# Reading an antibody interface with a DUF3127 domain-containing protein

The target is a DUF3127 domain-containing protein: MKGTIVAQITQIAETQKIGENNFRVREFLLKTVEEYPNFYKAQVTGEKTDILEDFKPGDVVKMKCNLKGREYQNKELQYDVFMSLNVWTIEHNH

The starting binder is an antibody Fv: VH: QVQLVQSGAEVKKPGASVKVSCKASGYTSTDYLIHWVRQAPGQGLEWMGRIFMDDVNKKYAPRLQDRVTMTRDTSTSTVYMELSSLRSEDTAVYYCARSENDNRMYWGQGTTVTVSS VL: DVVMTQSPLSLPVTLGQPASISCKSSQSIQNSSGITYLNWFQQRPGQSPRRLIYWVSNRDSGVPDRFSGSGSGTDFTLKISRVEAEDVGVYYCMQDLKGLGTFGQGTRLEIK

The site centers on a largely acidic helical stretch of the target. The heavy chain meets target E47, K48, I51 and D54, while the light chain meets target D50, E53 and neighboring strands and loops, including T15, N22, R24 and R26. Numbering is sequential along each chain and follows no antibody scheme.

All structures and effects on binding are computed, and none has been tested by experiment. Each variant is made from and compared with the reference, the best design so far.

## CDR-H2 and its light-chain partners

Heavy-chain D54 forms a salt bridge with target K48, and light-chain N58 hydrogen-bonds to target N22. What follows from heavy-chain D54G + light-chain N58D?

The calculation disfavors the variant and yields no reliable pose. Glycine cannot keep the salt bridge, a plausible cost, though the new light-chain charge may also matter.

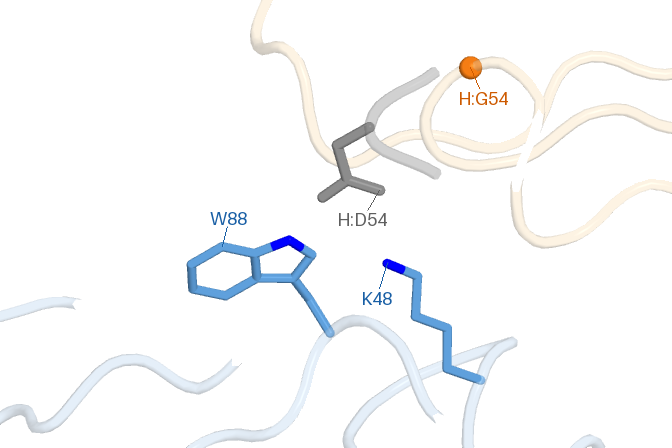
Heavy-chain D54G is laid onto the earlier design's pose, with the old side chain in gray, the new residue in orange and target K48 and W88 in blue. Each close-up shows one of several predicted models, with close polar atoms joined by dashes; the description keeps to bonds found in a majority of the models.

Heavy-chain D55 has no lasting target contact, while light-chain N31 rests against target E53. How does heavy-chain D55A + light-chain N31D fare?

It is favored and becomes the reference. Heavy-chain A55 touches target T89, and heavy-chain D31 and R50 gain salt bridges to target K48 and D50, respectively. Light-chain D31 stays against E53 despite their like charges. The new contacts may outweigh that repulsion, but neither substitution can be credited alone.

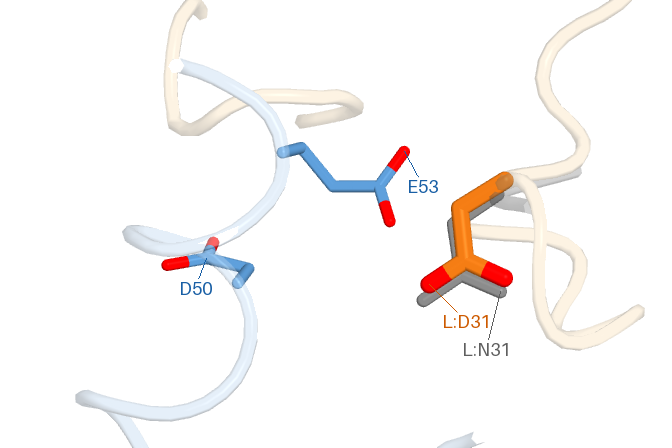
Light-chain N31D is shown with target D50 and E53.

Heavy-chain F52 lies against target E47, K48 and I51, and light-chain S32 hydrogen-bonds to target R26 and E53. What does heavy-chain F52Y + light-chain S32Y do?

The pair is strongly disfavored, with no dependable placement of the antibody. A hydroxyl added to a packed ring, or a ring replacing a small serine, could crowd the interface.

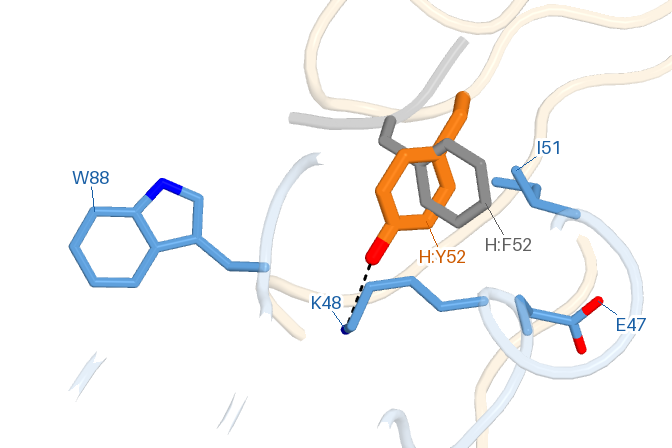
Heavy-chain F52Y is shown with target E47, K48, I51 and W88.

Heavy-chain D31 pairs with target K48, and heavy-chain S99 touches target E47. What happens with heavy-chain D31F + S99A?

The calculation strongly disfavors it and leaves the pose uncertain. Both substitutions remove polar groups beside charged target residues, which may leave those charges poorly satisfied.

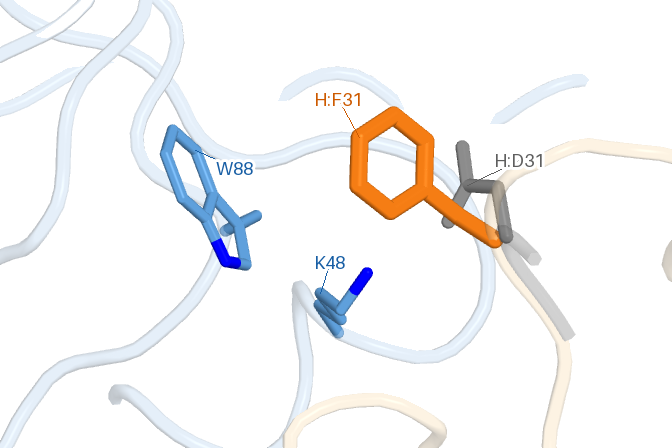
Heavy-chain D31F is laid onto the earlier design's pose beside target K48 and W88.

What if heavy-chain F52E alone replaces the ring that meets target E47, K48 and I51?

This variant is strongly disfavored, and no trustworthy pose emerges. Glutamate probably sacrifices nonpolar packing while bringing a negative charge near E47.

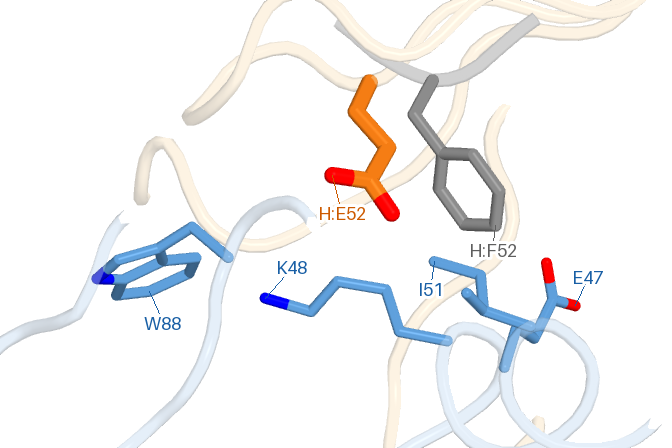
Heavy-chain F52E appears among target E47, K48, I51 and W88.

## CDR-L1 and the target's acidic face

Light-chain Y37 now only grazes target R24 and D50. How does light-chain Y37K compare?

The calculation favors it, and it is carried forward. The lysine forms a salt bridge with D50, while heavy-chain R50 loses its own bridge to that residue. Replacing a marginal contact with a charge pair appears to be worth the proximity to positively charged R24.

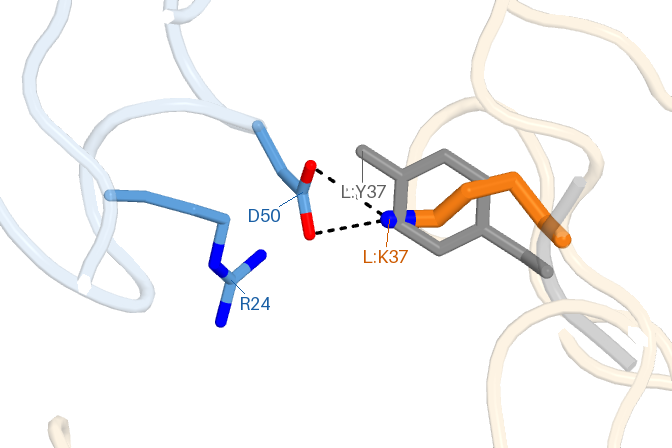
Light-chain Y37K is shown with target R24 and D50.

Heavy-chain N57 touches target I51, while light-chain S33 sits against target E14 and T15 and hydrogen-bonds to the latter. What comes of heavy-chain N57H + light-chain S33K?

The variant is disfavored. The histidine adds contacts with target T89 and the I90 backbone, and the lysine shifts toward target I12 and A13. However, light-chain positions 33 and 35 lose target T15, and light-chain S32 loses its bond to target R26. Disturbing this network may cost more than the new contacts return.

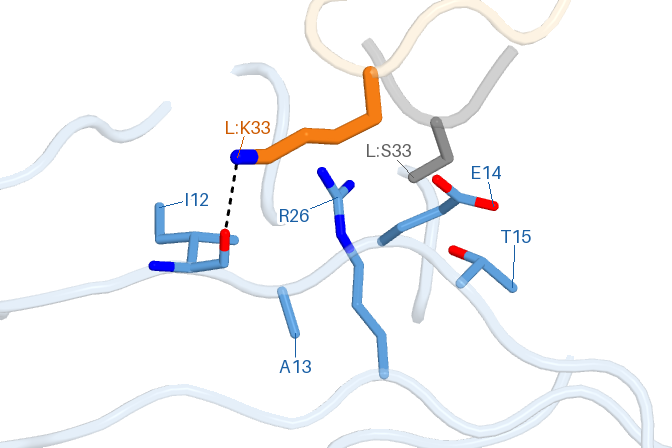
Light-chain S33K is shown with target I12 through T15 and R26.

With heavy-chain F52 against the target helix and light-chain S33 bonded to target T15, what is the effect of heavy-chain F52V + light-chain S33F?

It is strongly disfavored and has no reliable pose. Valine offers less packing surface, and phenylalanine replaces a hydroxyl with bulk, so either could be responsible.

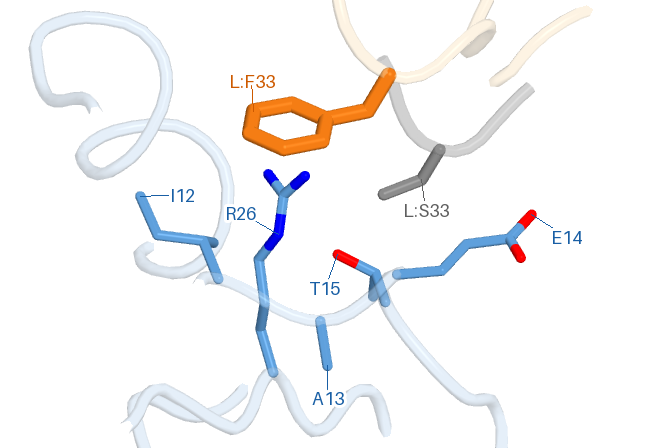
Light-chain S33F appears beside target E14, T15 and R26.

Light-chain S32 hydrogen-bonds to target R26 and E53. How does light-chain S32R fare alone?

The calculation is essentially indifferent, so the reference stays. Arginine forms a salt bridge with E53 and reaches the backbone of target L52 and F55. It also trades the R26 hydrogen bond for a meeting of like charges, which may cancel the gains.

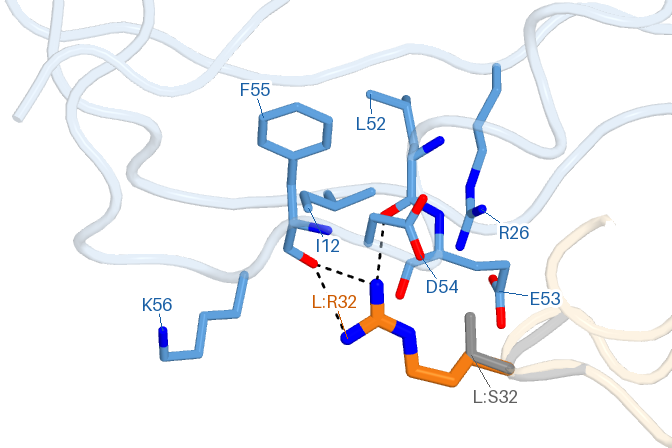
Light-chain S32R is shown with target R26, L52, E53 and F55.

Heavy-chain K59 forms a salt bridge with target D54, and light-chain D31 sits near target D50 and E53. What does heavy-chain K59Y + light-chain D31K bring?

The combination is strongly disfavored, and its pose is unresolved. Lysine looks suited to those acidic neighbors, but any benefit may be swamped by losing the K59 bridge. Alternatively, the light-chain loop may prefer aspartate.

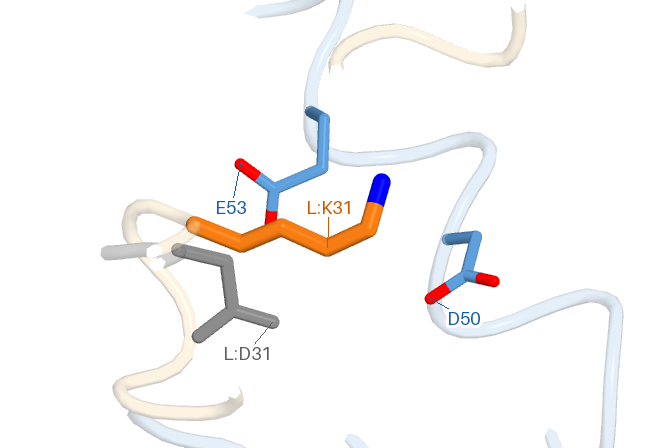
Light-chain D31K is shown with target D50 and E53.

## The CDR3 loops and their neighbors

Heavy-chain N103 hydrogen-bonds to target R24 and the backbone of N21 and N22, while light-chain K37 pairs with target D50. What follows from heavy-chain N103P + light-chain K37Y?

The calculation strongly disfavors it. Proline merely brushes N21, and tyrosine makes little contact with R24 or D50. The variant undoes an earlier gain, and proline's inability to donate hydrogen bonds probably adds to the cost.

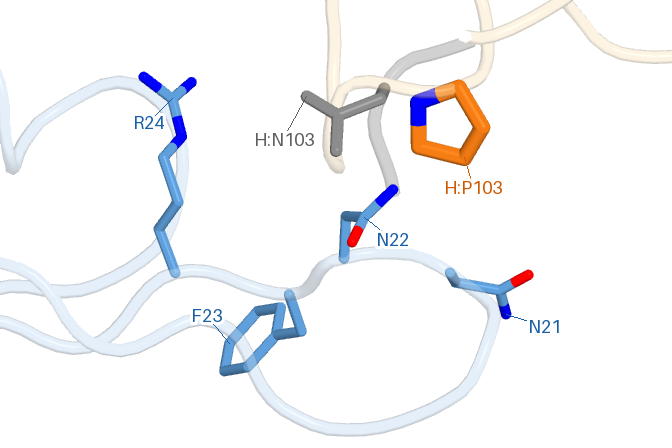
Heavy-chain N103P is shown with target N21 through R24.

Light-chain D31 touches target E53 and lies near target D50, whereas light-chain D96 has no consistent target contact. How does light-chain D31N + D96E compare?

It is strongly disfavored, although asparagine keeps the E53 contact without the like charge and E96 still has no steady partner on the target. Elsewhere, heavy-chain D31 loses its bridge to target K48, while heavy-chain D102 gains one to target R24 but nears target E47. Local contacts do not explain the result, so an indirect shift may be involved.

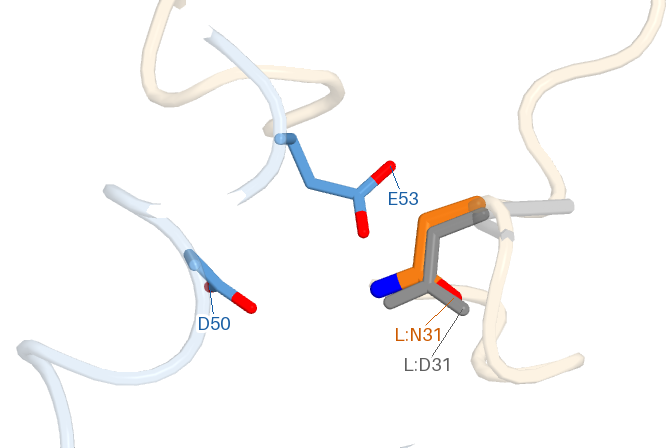
Light-chain D31N appears beside target D50 and E53.

## The helix patch and the light-chain rim

Heavy-chain F52 still covers target E47, K48 and I51. What does heavy-chain F52E do now that the reference carries light-chain K37?

Again the calculation strongly disfavors it. This time the model shows glutamate forming a salt bridge with K48 and touching I51, but packing against E47 is gone, as is the bond from heavy-chain N101 to the E47 backbone. A charge pair seems a poor exchange for the ring.

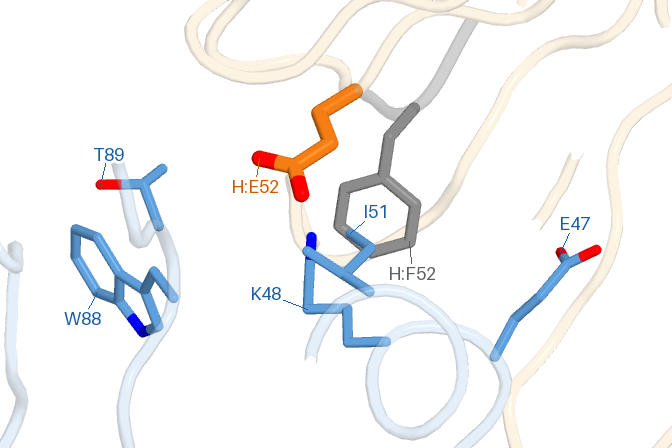
Heavy-chain F52E is shown with target E47, K48, I51, W88 and T89.

Light-chain I35 rests on target T15, and heavy-chain F52 on the helix. What is the result of heavy-chain F52M + light-chain I35D?

The pair is disfavored. Methionine keeps the ring's partners, and aspartate forms a salt bridge with target K17, but T15 loses the isoleucine and a hydrogen bond from light-chain S33. Either the reduced contact with T15 or methionine's flexibility could account for this.

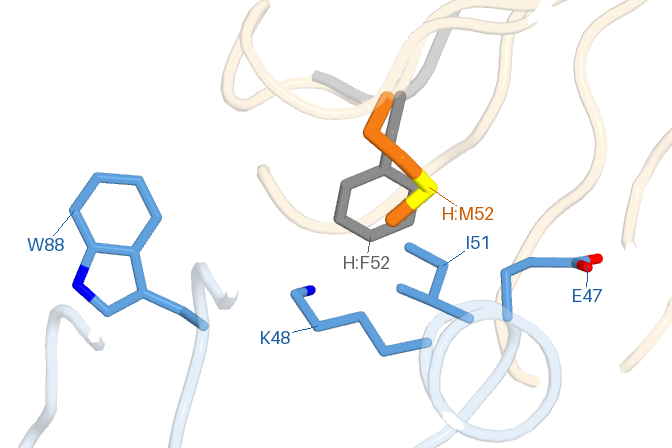
Heavy-chain F52M appears among target E47, K48, I51 and W88.

Heavy-chain E100 skims target E47, light-chain S32 bonds to target R26 and E53, and light-chain D60 has no regular target partner. What about heavy-chain E100D + light-chain S32R + light-chain D60A?

This variant is favored and becomes the reference. Arginine again engages target E53, L52 and F55, and heavy-chain S99 gains a hydrogen bond to E47. Heavy-chain D100 remains marginal, and light-chain A60 gains no contact. Since S32R alone is neutral, one or both companions probably contribute, perhaps by adjusting CDR-H3 or reducing the binder's negative charge.

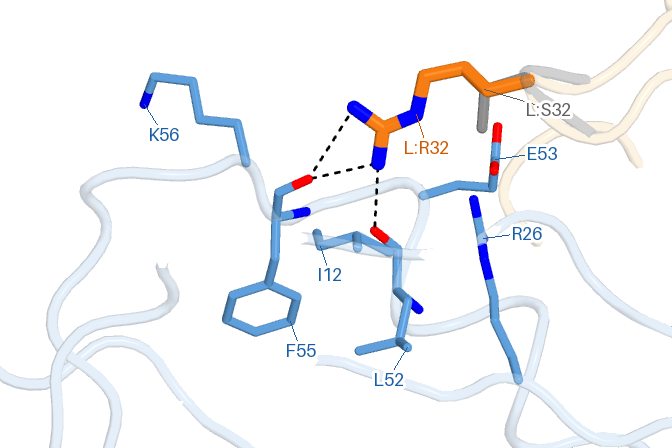
Light-chain S32R appears with target R26, L52, E53 and F55.

Light-chain S33 now hydrogen-bonds to target R26 as well as T15, and heavy-chain F52 keeps its helix contacts. How does heavy-chain F52S + light-chain S33G fare?

It is strongly disfavored. The new serine has no stable target contact, glycine keeps only a backbone bond to T15, and heavy-chain D54 loses its bridge to target K48. Shrinking both side chains likely leaves both patches underfilled.

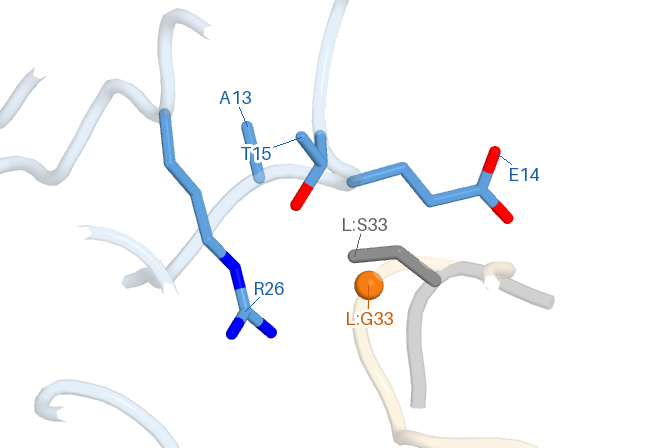
Light-chain S33G is shown with target A13, E14, T15 and R26.

Heavy-chain D102 makes only glancing contact with target N21. What happens when it changes along with those same helix and T15 contacts, in heavy-chain F52E + heavy-chain D102N + light-chain S33A?

The calculation strongly disfavors the variant and gives no dependable pose. F52E could suffice, given its behavior alone, so little can be inferred about the other substitutions.

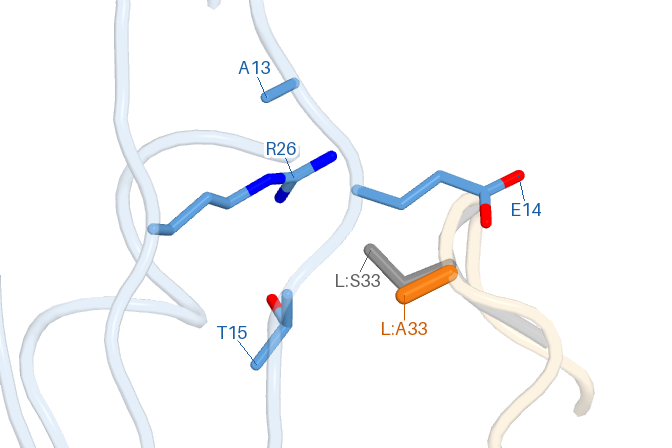
Light-chain S33A is laid onto the earlier design's pose beside target E14, T15 and R26.

What does heavy-chain F52L do to the packing against target E47, K48 and I51?

The variant is disfavored. Leucine retains only K48, heavy-chain D54 loses its bridge to that lysine, and heavy-chain N101 loses its bond to the E47 backbone. Nonpolar character alone appears insufficient without the ring's breadth.

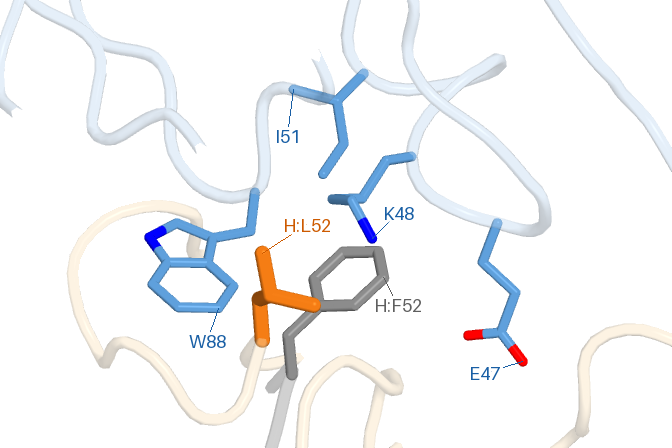
Heavy-chain F52L is shown with target E47, K48, I51 and W88.

## The whole interface

The best design carries heavy-chain D55A + E100D and light-chain N31D + S32R + Y37K + D60A. The calculation strongly favors it over the start, with moderate confidence in the predicted interface.

Its sequence is: VH: QVQLVQSGAEVKKPGASVKVSCKASGYTSTDYLIHWVRQAPGQGLEWMGRIFMDAVNKKYAPRLQDRVTMTRDTSTSTVYMELSSLRSEDTAVYYCARSDNDNRMYWGQGTTVTVSS VL: DVVMTQSPLSLPVTLGQPASISCKSSQSIQDRSGITKLNWFQQRPGQSPRRLIYWVSNRASGVPDRFSGSGSGTDFTLKISRVEAEDVGVYYCMQDLKGLGTFGQGTRLEIK

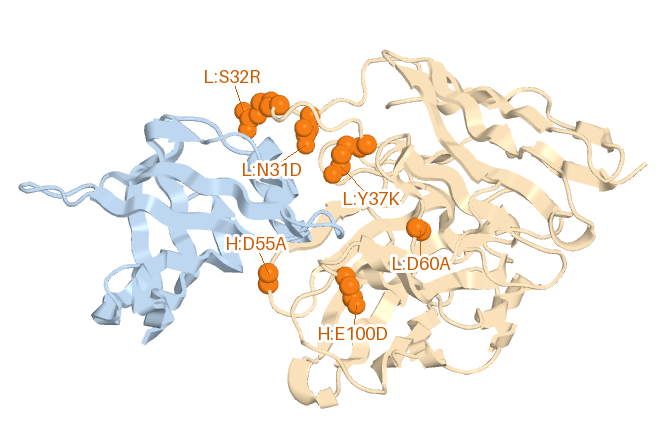
The final complex shows the target in pale blue, the binder in pale orange and side chains that differ from the start as orange spheres.

The predictions favor a broad nonpolar side chain, phenylalanine among those tried, at heavy-chain 52 against target E47, K48 and I51. They also favor lysine at light-chain 37, facing target D50. Single substitutions support both preferences.

Evidence from combined substitutions is less certain. It favors keeping acidic heavy-chain D31 and D54 around target K48, basic heavy-chain K59 opposite target D54, and hydrogen-bonding heavy-chain N103 at target N21 and N22. Beside target T15, it favors small, polar light-chain S33 and nonpolar light-chain I35. Light-chain D31 and R32 are favored only in combination with other changes.

The predictions argue against shrinking or charging heavy-chain 52, removing the partners of the helix's charged residues, or giving up the T15 contacts for new ones nearby. An added salt bridge does not by itself ensure better predicted binding, especially when it displaces existing packing and hydrogen bonds.